Researcher: What surface does this nanobody cover on its target, a PKD domain-containing protein from Nocardioides?

Target: MTRAFKDLTWPASTLVIQPPDGLTLVNFDTNFYTTSTSPITQTVTLVKQQVTIEATPSQYHWTFGDGETLTTTKPGAPYPKLTNTHDYLRIGTYAVSLATTYTGRYRVGDGGWQSIAETVTVEGTPQQLRVIEAQPKLVGY

Starting nanobody: DVQLVESGGGLVQPGGSLRLSCAASESVFVLGHMAWYRQGPGEQRELVAVISLSGKAAYADSVKGRFTISRDNAKNMVYLLMSNLRPEDTAVYYCNRLLAEPWGQGTQVTVSS

Predicted starting complex, target first:
């Protein structure tokens, strides 16, 4: 089961950044969360039996692109809760990404669930976040 | 398109106060950093104040200590409290998500004796 769990393709979590549109301010909090919080199942046929494999998000690995990272068990929350924020201290463009670690379990046919000892970590596609100063400018930097 | 409605402008004497309001038609729009801008006669639009999602604020030097930006998350409203107004504060005031378009009609503030 460990090989099947690791060999299957599991979806990357959806990274949501607030404010939207890839823009935030130096020294202002930027919020990060995911809606990808539910267990996901896949069914494969092995040796004439259906095997159901369930992957459950267990950890979220946030990379902010400025050298800072964070690992959480919770997915963050959208506004107004703002539970998972990060402040950027310098102007620039940063690649922000979310990797998700899944735990797994399986069952054969209608049998009971069995835990899978190993985990799978799925890297998400980076999003670009531009960080600017709150200064009135007619031309960009 | 998201609709922005600025209100609360008017004619006021120097030293007076006004409270501007900004209503957004959709809550998604106000999920960003929100800002007040102003444009005086023959001038370019300038940033006056900005407020983060969590309520952190920053101000242009020309209004610092006199103006206060705030937001009411439950009502999808952003406010600008202007105190100790001066003739140079005369402008059309606009709200928007930071660096976003489109612009609303704005609200005229005129400070004159």
């Amino acid at each position: 089961m460990t090989r099947a769990f690791k060999d299957l393709t599991w979806p990357a979590s959806t990274l949501v950044i607030q404010p939207p549109d890839g823009l935030t301010l130096v020294n202002f909090d930027t919020n990060f969360y995911t809606t990808s919080t539910s267990p996901i199942t896949q069914t494969v046929t092995l040796v004439k039996q259906q095997v159901t494999i369930e992957a459950t998000p267990s950890q979220y690995h946030w990379t902010f692109g400025d050298g800072e990272t964070l690992t959480t068990t919770k997915p963050g929350a959208p506004y107004p809760k703002l539970t998972n924020t990060h402040d950027y201290l310098r102007i620039g463009t940063y690649a922000v990404s979310l990797a998700t670690t899944y735990t797994g379990r399986y069952r054969v046919g209608d049998g009971g669930w069995q835990s899978i000892a190993e985990t799978v970590t799925v890297e998400g596609t980076p999003q670009q976040l531009r960080v600017i100063e709150a200064q009135p400018k007619l031309v960009g930097y | 398109d998201v609709q922005l409605v600025e209100s609360g402008g008017g004619l006021v004497q120097p030293g007076g106060s006004l409270r501007l309001s900004c209503a957004a038609s959709e809550s998604v729009f106000v999920l960003g950093h929100m800002a007040w801008y102003r444009q005086g006669p023959g001038e370019q639009r300038e940033l006056v104040a900005v407020i983060s999602l969590s309520g952190k604020a920053a101000y242009a030097d020309s209004v610092k200590g006199r103006f206060t930006i705030s937001r009411d998350n439950a009502k999808n409203m952003v406010y600008l409290l202007m105190s100790n107004l001066r003739p140079e504060d005369t402008a059309v005031y606009y709200c928007n998500r930071l660096l976003a378009e489109p612009w609303g009609q704005g609200t005229q503030v005129t400070v004159s004796s």

Modeller: It covers strands and loops where the target's L23, L25, F28, Y79 and I132 offer packing surfaces near its charged D21, D29 and R130. Numbering is sequential along each chain, with no antibody scheme. All structures and binding changes here are computed, not measured.

Researcher: Does K56L in CDR2 make the nanobody bind better?

Modeller: No, predicted binding is far worse. The lysine lies against target F28, whereas the leucine candidate has no reliable pose to interpret. Lysine's reach or charge may matter.

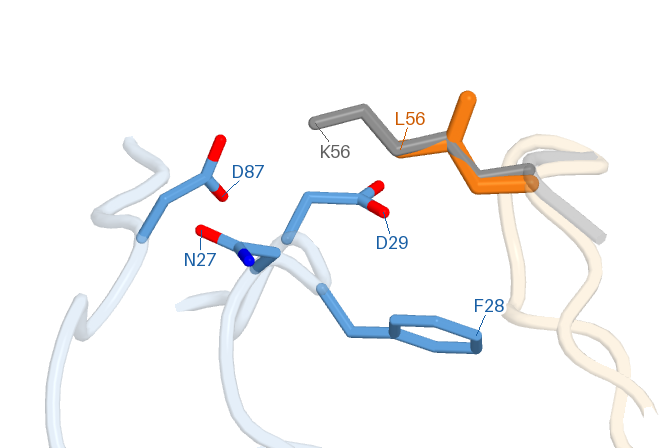
K56L, with the old side chain gray, the new one orange, and target N27, F28, D29 and D87 blue. Dashes in these pictures mark polar contacts in a single prediction; only those that persist from model to model count as bonds in the text.

Researcher: What is the impact of L98I/L99E in CDR3?

Modeller: Predicted binding strength increases, making this the current lead. Binder I98 keeps target L25 and adds L23. Binder E99 retains the packing against target L23 and I132 while forming a salt bridge with R130. Pairing charges beside a hydrophobic patch plausibly helps, though neither mutation is tested alone.

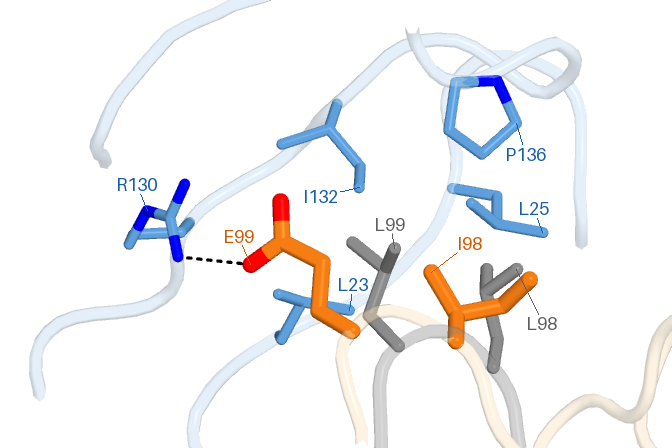
L98I/L99E with target L23, L25, R130 and I132.

Researcher: Does L53F in CDR2 make it a weaker binder?

Modeller: No, modelled binding is about the same. Leucine touches target Y79, and the larger ring also reaches Q18, P19, N31 and L82. Binder N73 loses its packing against target Y79, perhaps offsetting that gain. Leucine stays.

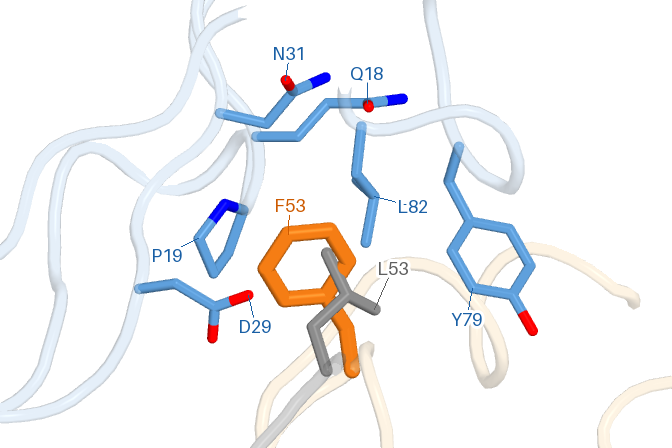
L53F with target Q18, P19, N31, Y79 and L82.

Researcher: Is binding diminished with S54N/A57T in CDR2?

Modeller: Yes, it is predicted to be. Asparagine keeps serine's hydrogen bond to target D29 and adds packing there, while binder residue 57 only grazes target F28 either way. These contacts don't explain the decline.

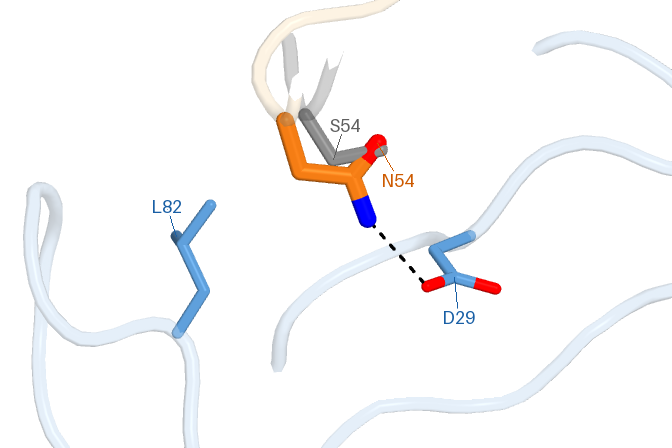
S54N with target D29 and L82.

Researcher: Does L31R in CDR1 raise, lower or preserve binding?

Modeller: It lowers predicted binding. In the current lead, leucine just brushes target P19 and P20. Arginine settles against target Y79 and the nanobody shifts, suggesting that a long, charged side chain is awkward here.

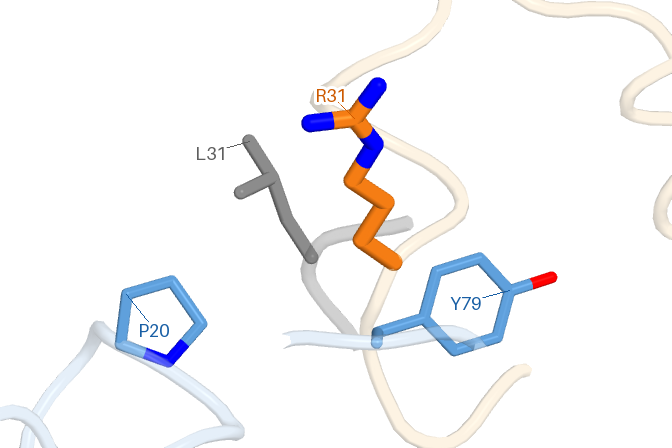
L31R with target P20 and Y79.

Researcher: Does S52E/I98Q, spanning CDR2 and CDR3, improve binding?

Modeller: No, it is expected to bind far worse. Binder S52 rests on target F28, and binder I98 on target L23 and L25. The candidate cannot be placed with confidence, so its contacts are unknown. Added charge or polarity against these greasy residues may be costly.

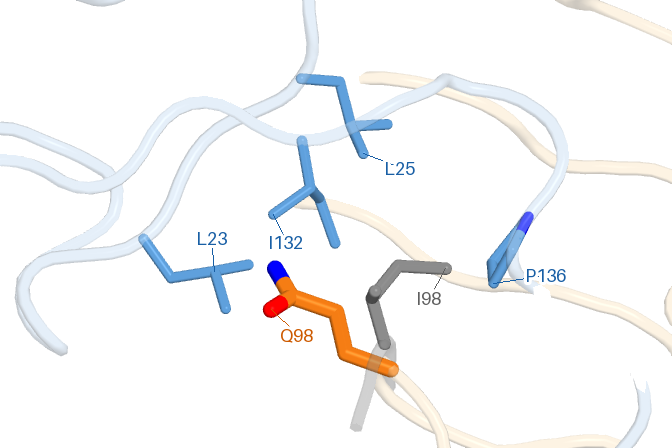
I98Q superimposed on the earlier design's pose, with target L23, L25, I132 and P136.

Researcher: How does V30R/E99F, in CDR1 and CDR3, affect binding strength?

Modeller: Computed strength decreases. Binder residue 30 meets target Y79 either way. Phenylalanine keeps target L23 and I132 and adds L25, but gives up the R130 salt bridge, and binder I98 loses target L23. The extra hydrophobic contact may not repay those losses, though the arginine could also contribute.

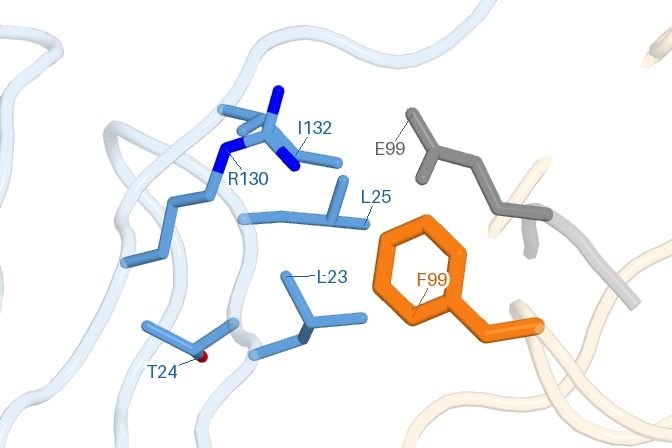
E99F with target L23, L25, R130 and I132.

Researcher: Does L31A in CDR1 weaken binding?

Modeller: No, it is predicted to strengthen it, and joins the current lead. Where leucine skims target P19 and P20, alanine sits against Y79. Binder H33 gains a hydrogen bond to the target's D29 backbone, binder R71 gains one to target Y79, and binder N73 meets target P80. A small side chain seems to let the surrounding loops seat more closely.

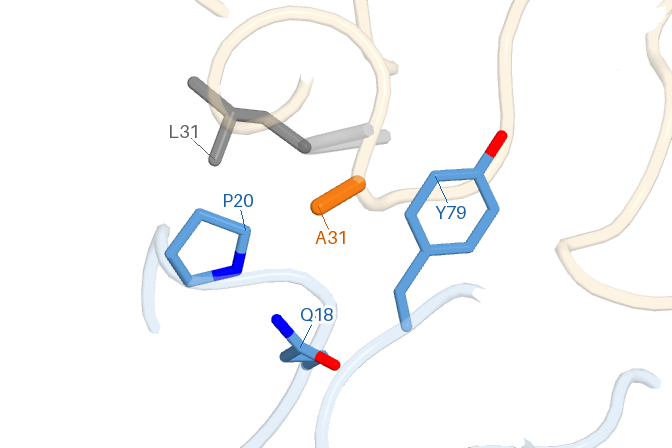
L31A with target Q18, P20 and Y79.

Researcher: Is binding diminished when CDR2 carries L53F/S54N?

Modeller: Yes, greatly, in the prediction. The ring adds target Q18 and P19 to leucine's Y79 and L82, and asparagine keeps the bond to target D29. However, binder A31 loses its packing and R71 its hydrogen bond with target Y79, and binder H33 stops packing against target T24. The combined bulk may unsettle neighbouring contacts.

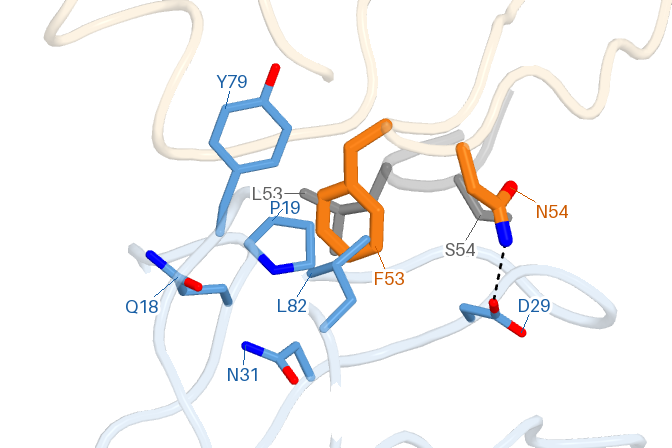
L53F/S54N with target Q18, P19, D29, Y79 and L82.

Researcher: Does A57I/R97Y, in CDR2 and CDR3, raise, lower or preserve binding?

Modeller: It sharply lowers modelled binding. Arginine lies against target P20 and forms a salt bridge with D21, whereas tyrosine hardly reaches either. Binder residue 57 goes from grazing target Y141 to no consistent contact. Binder K56 gains a salt bridge to target D87, but binder A31, H33 and L47 all lose packing. The lost charge pair is a plausible cause, though not an isolated one.

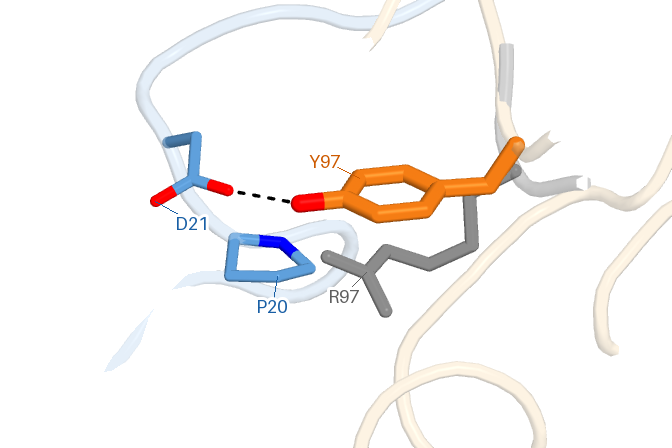
R97Y with target P20 and D21.

Researcher: Does H33Y/V50L, in CDR1 and CDR2, give better binding?

Modeller: No, predicted binding is far worse. Tyrosine reproduces histidine's packing and its hydrogen bonds to target T24 and the D29 backbone. Leucine, like valine, meets target L25, F28 and L138. Binder S54 gains a backbone hydrogen bond to target D29, while binder N73 and R97 lose target P80 and P20, respectively. Crowding is possible, but the contacts hardly explain so large a drop.

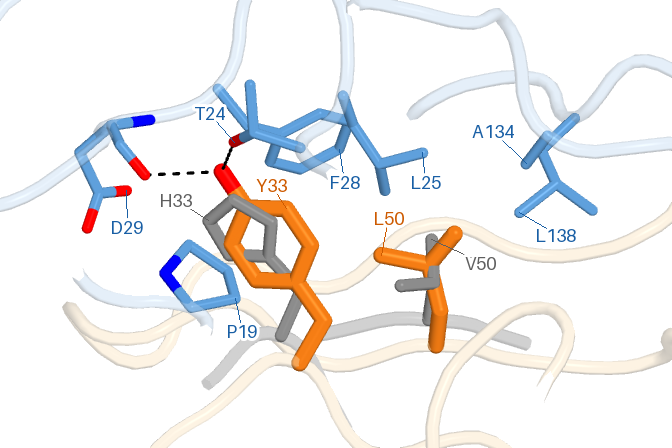
H33Y/V50L with target T24, L25, F28, D29 and L138.

Researcher: What does H33F/A57Q, in the same loops, do to binding strength?

Modeller: It is expected to decrease. Phenylalanine keeps the packing against target P19, T24, L25 and F28 but cannot make histidine's hydrogen bonds, which may matter. Binder residue 57 trades a faint touch on target Y141 for one on F28, and binder R71, N73 and R97 lose contacts too.

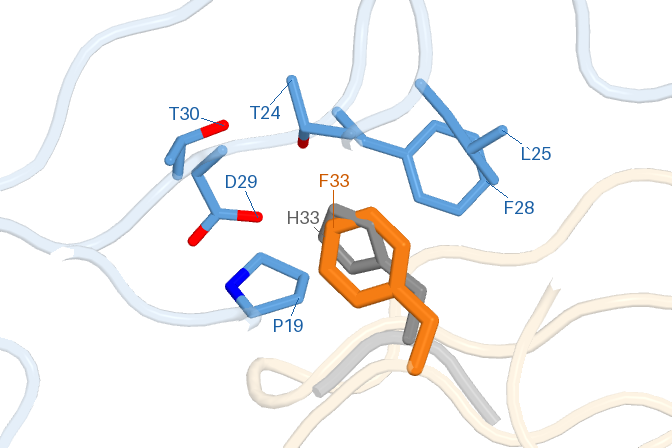
H33F with target P19, T24, L25, F28 and D29.

Researcher: Does G32Y/V50D, again in CDR1 and CDR2, make a weaker binder?

Modeller: No, computed binding is roughly unchanged, so the current lead stays. Glycine scarcely reaches target P19, while tyrosine covers P19, P20 and D21. Aspartate keeps target F28 but drops L25 and L138. The nanobody repositions, gaining contacts through its A31, S54 and K56 and losing others through L47, A58 and Y59. Gains and losses may cancel.

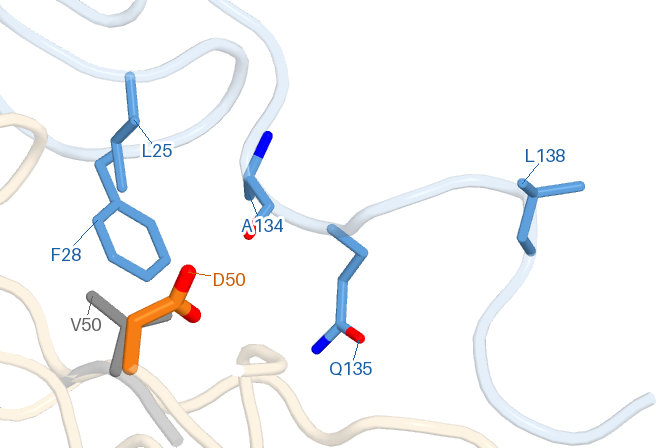
V50D with target L25, F28 and L138.

Researcher: Is binding diminished by A31G/L53F, in those loops too?

Modeller: Yes, predicted binding falls. Without alanine's methyl group, binder residue 31 only skims target Y79. The phenylalanine spreads beyond target Y79 and L82 to Q18, P19, D29, T30 and N31, yet binder Y59 and R71 lose hydrogen bonds and binder L47 loses target L138. More contact at one position need not improve the whole interface.

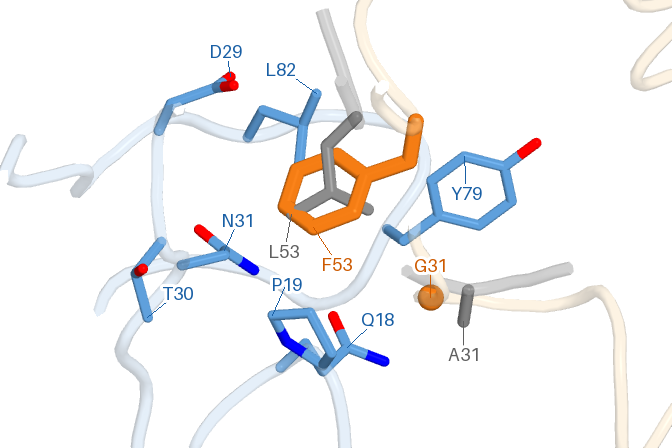
A31G/L53F with target Q18, P19, D29, N31, Y79 and L82.

Researcher: Does G32R/S54N, in CDR1 and CDR2, raise, lower or preserve binding?

Modeller: It raises predicted binding, and both mutations are kept. Unlike glycine, arginine lies along target P20 and forms a salt bridge with D21. Asparagine adds packing to the hydrogen bond with target D29. Binder A31 gains target Q18, although binder H33 loses target F28 and the D29 backbone bond, and binder R71 loses its bond to target Y79. Since the other candidates with S54N fare worse, arginine is the likelier contributor, but it is never tested alone.

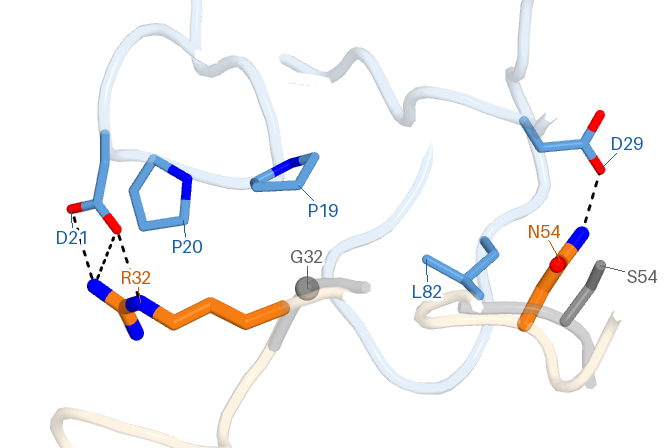
G32R/S54N with target P19, P20, D21 and D29.

Researcher: Which design is best overall?

Modeller: The one carrying L31A/G32R/S54N/L98I/L99E. It has a confidently modelled interface and is predicted to bind far better than the start.

Final nanobody: DVQLVESGGGLVQPGGSLRLSCAASESVFVARHMAWYRQGPGEQRELVAVISLNGKAAYADSVKGRFTISRDNAKNMVYLLMSNLRPEDTAVYYCNRIEAEPWGQGTQVTVSS

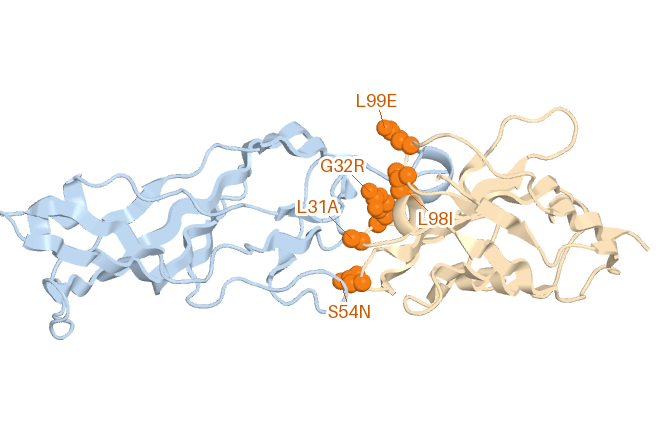
The final complex, with the target pale blue, the binder pale orange and side chains that differ from the start as orange spheres.

Researcher: What does this target want from a binder?

Modeller: The predictions favor hydrophobic packing bordered by matched charges. Binder V50 and I98 cover target L25, binder S52 and K56 rest on target F28, and binder V30, A31, L53 and N73 gather around target Y79. Binder R32 pairs with target D21, and binder E99 with target R130, while binder H33 and N54 hydrogen-bond to target T24 and D29, respectively.

On the binder, they favor a small alanine at 31, histidine at 33, lysine at 56 and arginine retained at 97. They argue against arginine at 31 and leucine at 56, and show no benefit from phenylalanine at 53. Less certainly, because the mutations come in pairs, they discourage larger rings at 33, glutamate at 52, glutamine at 98, and aromatic replacements for the charges at 97 and 99.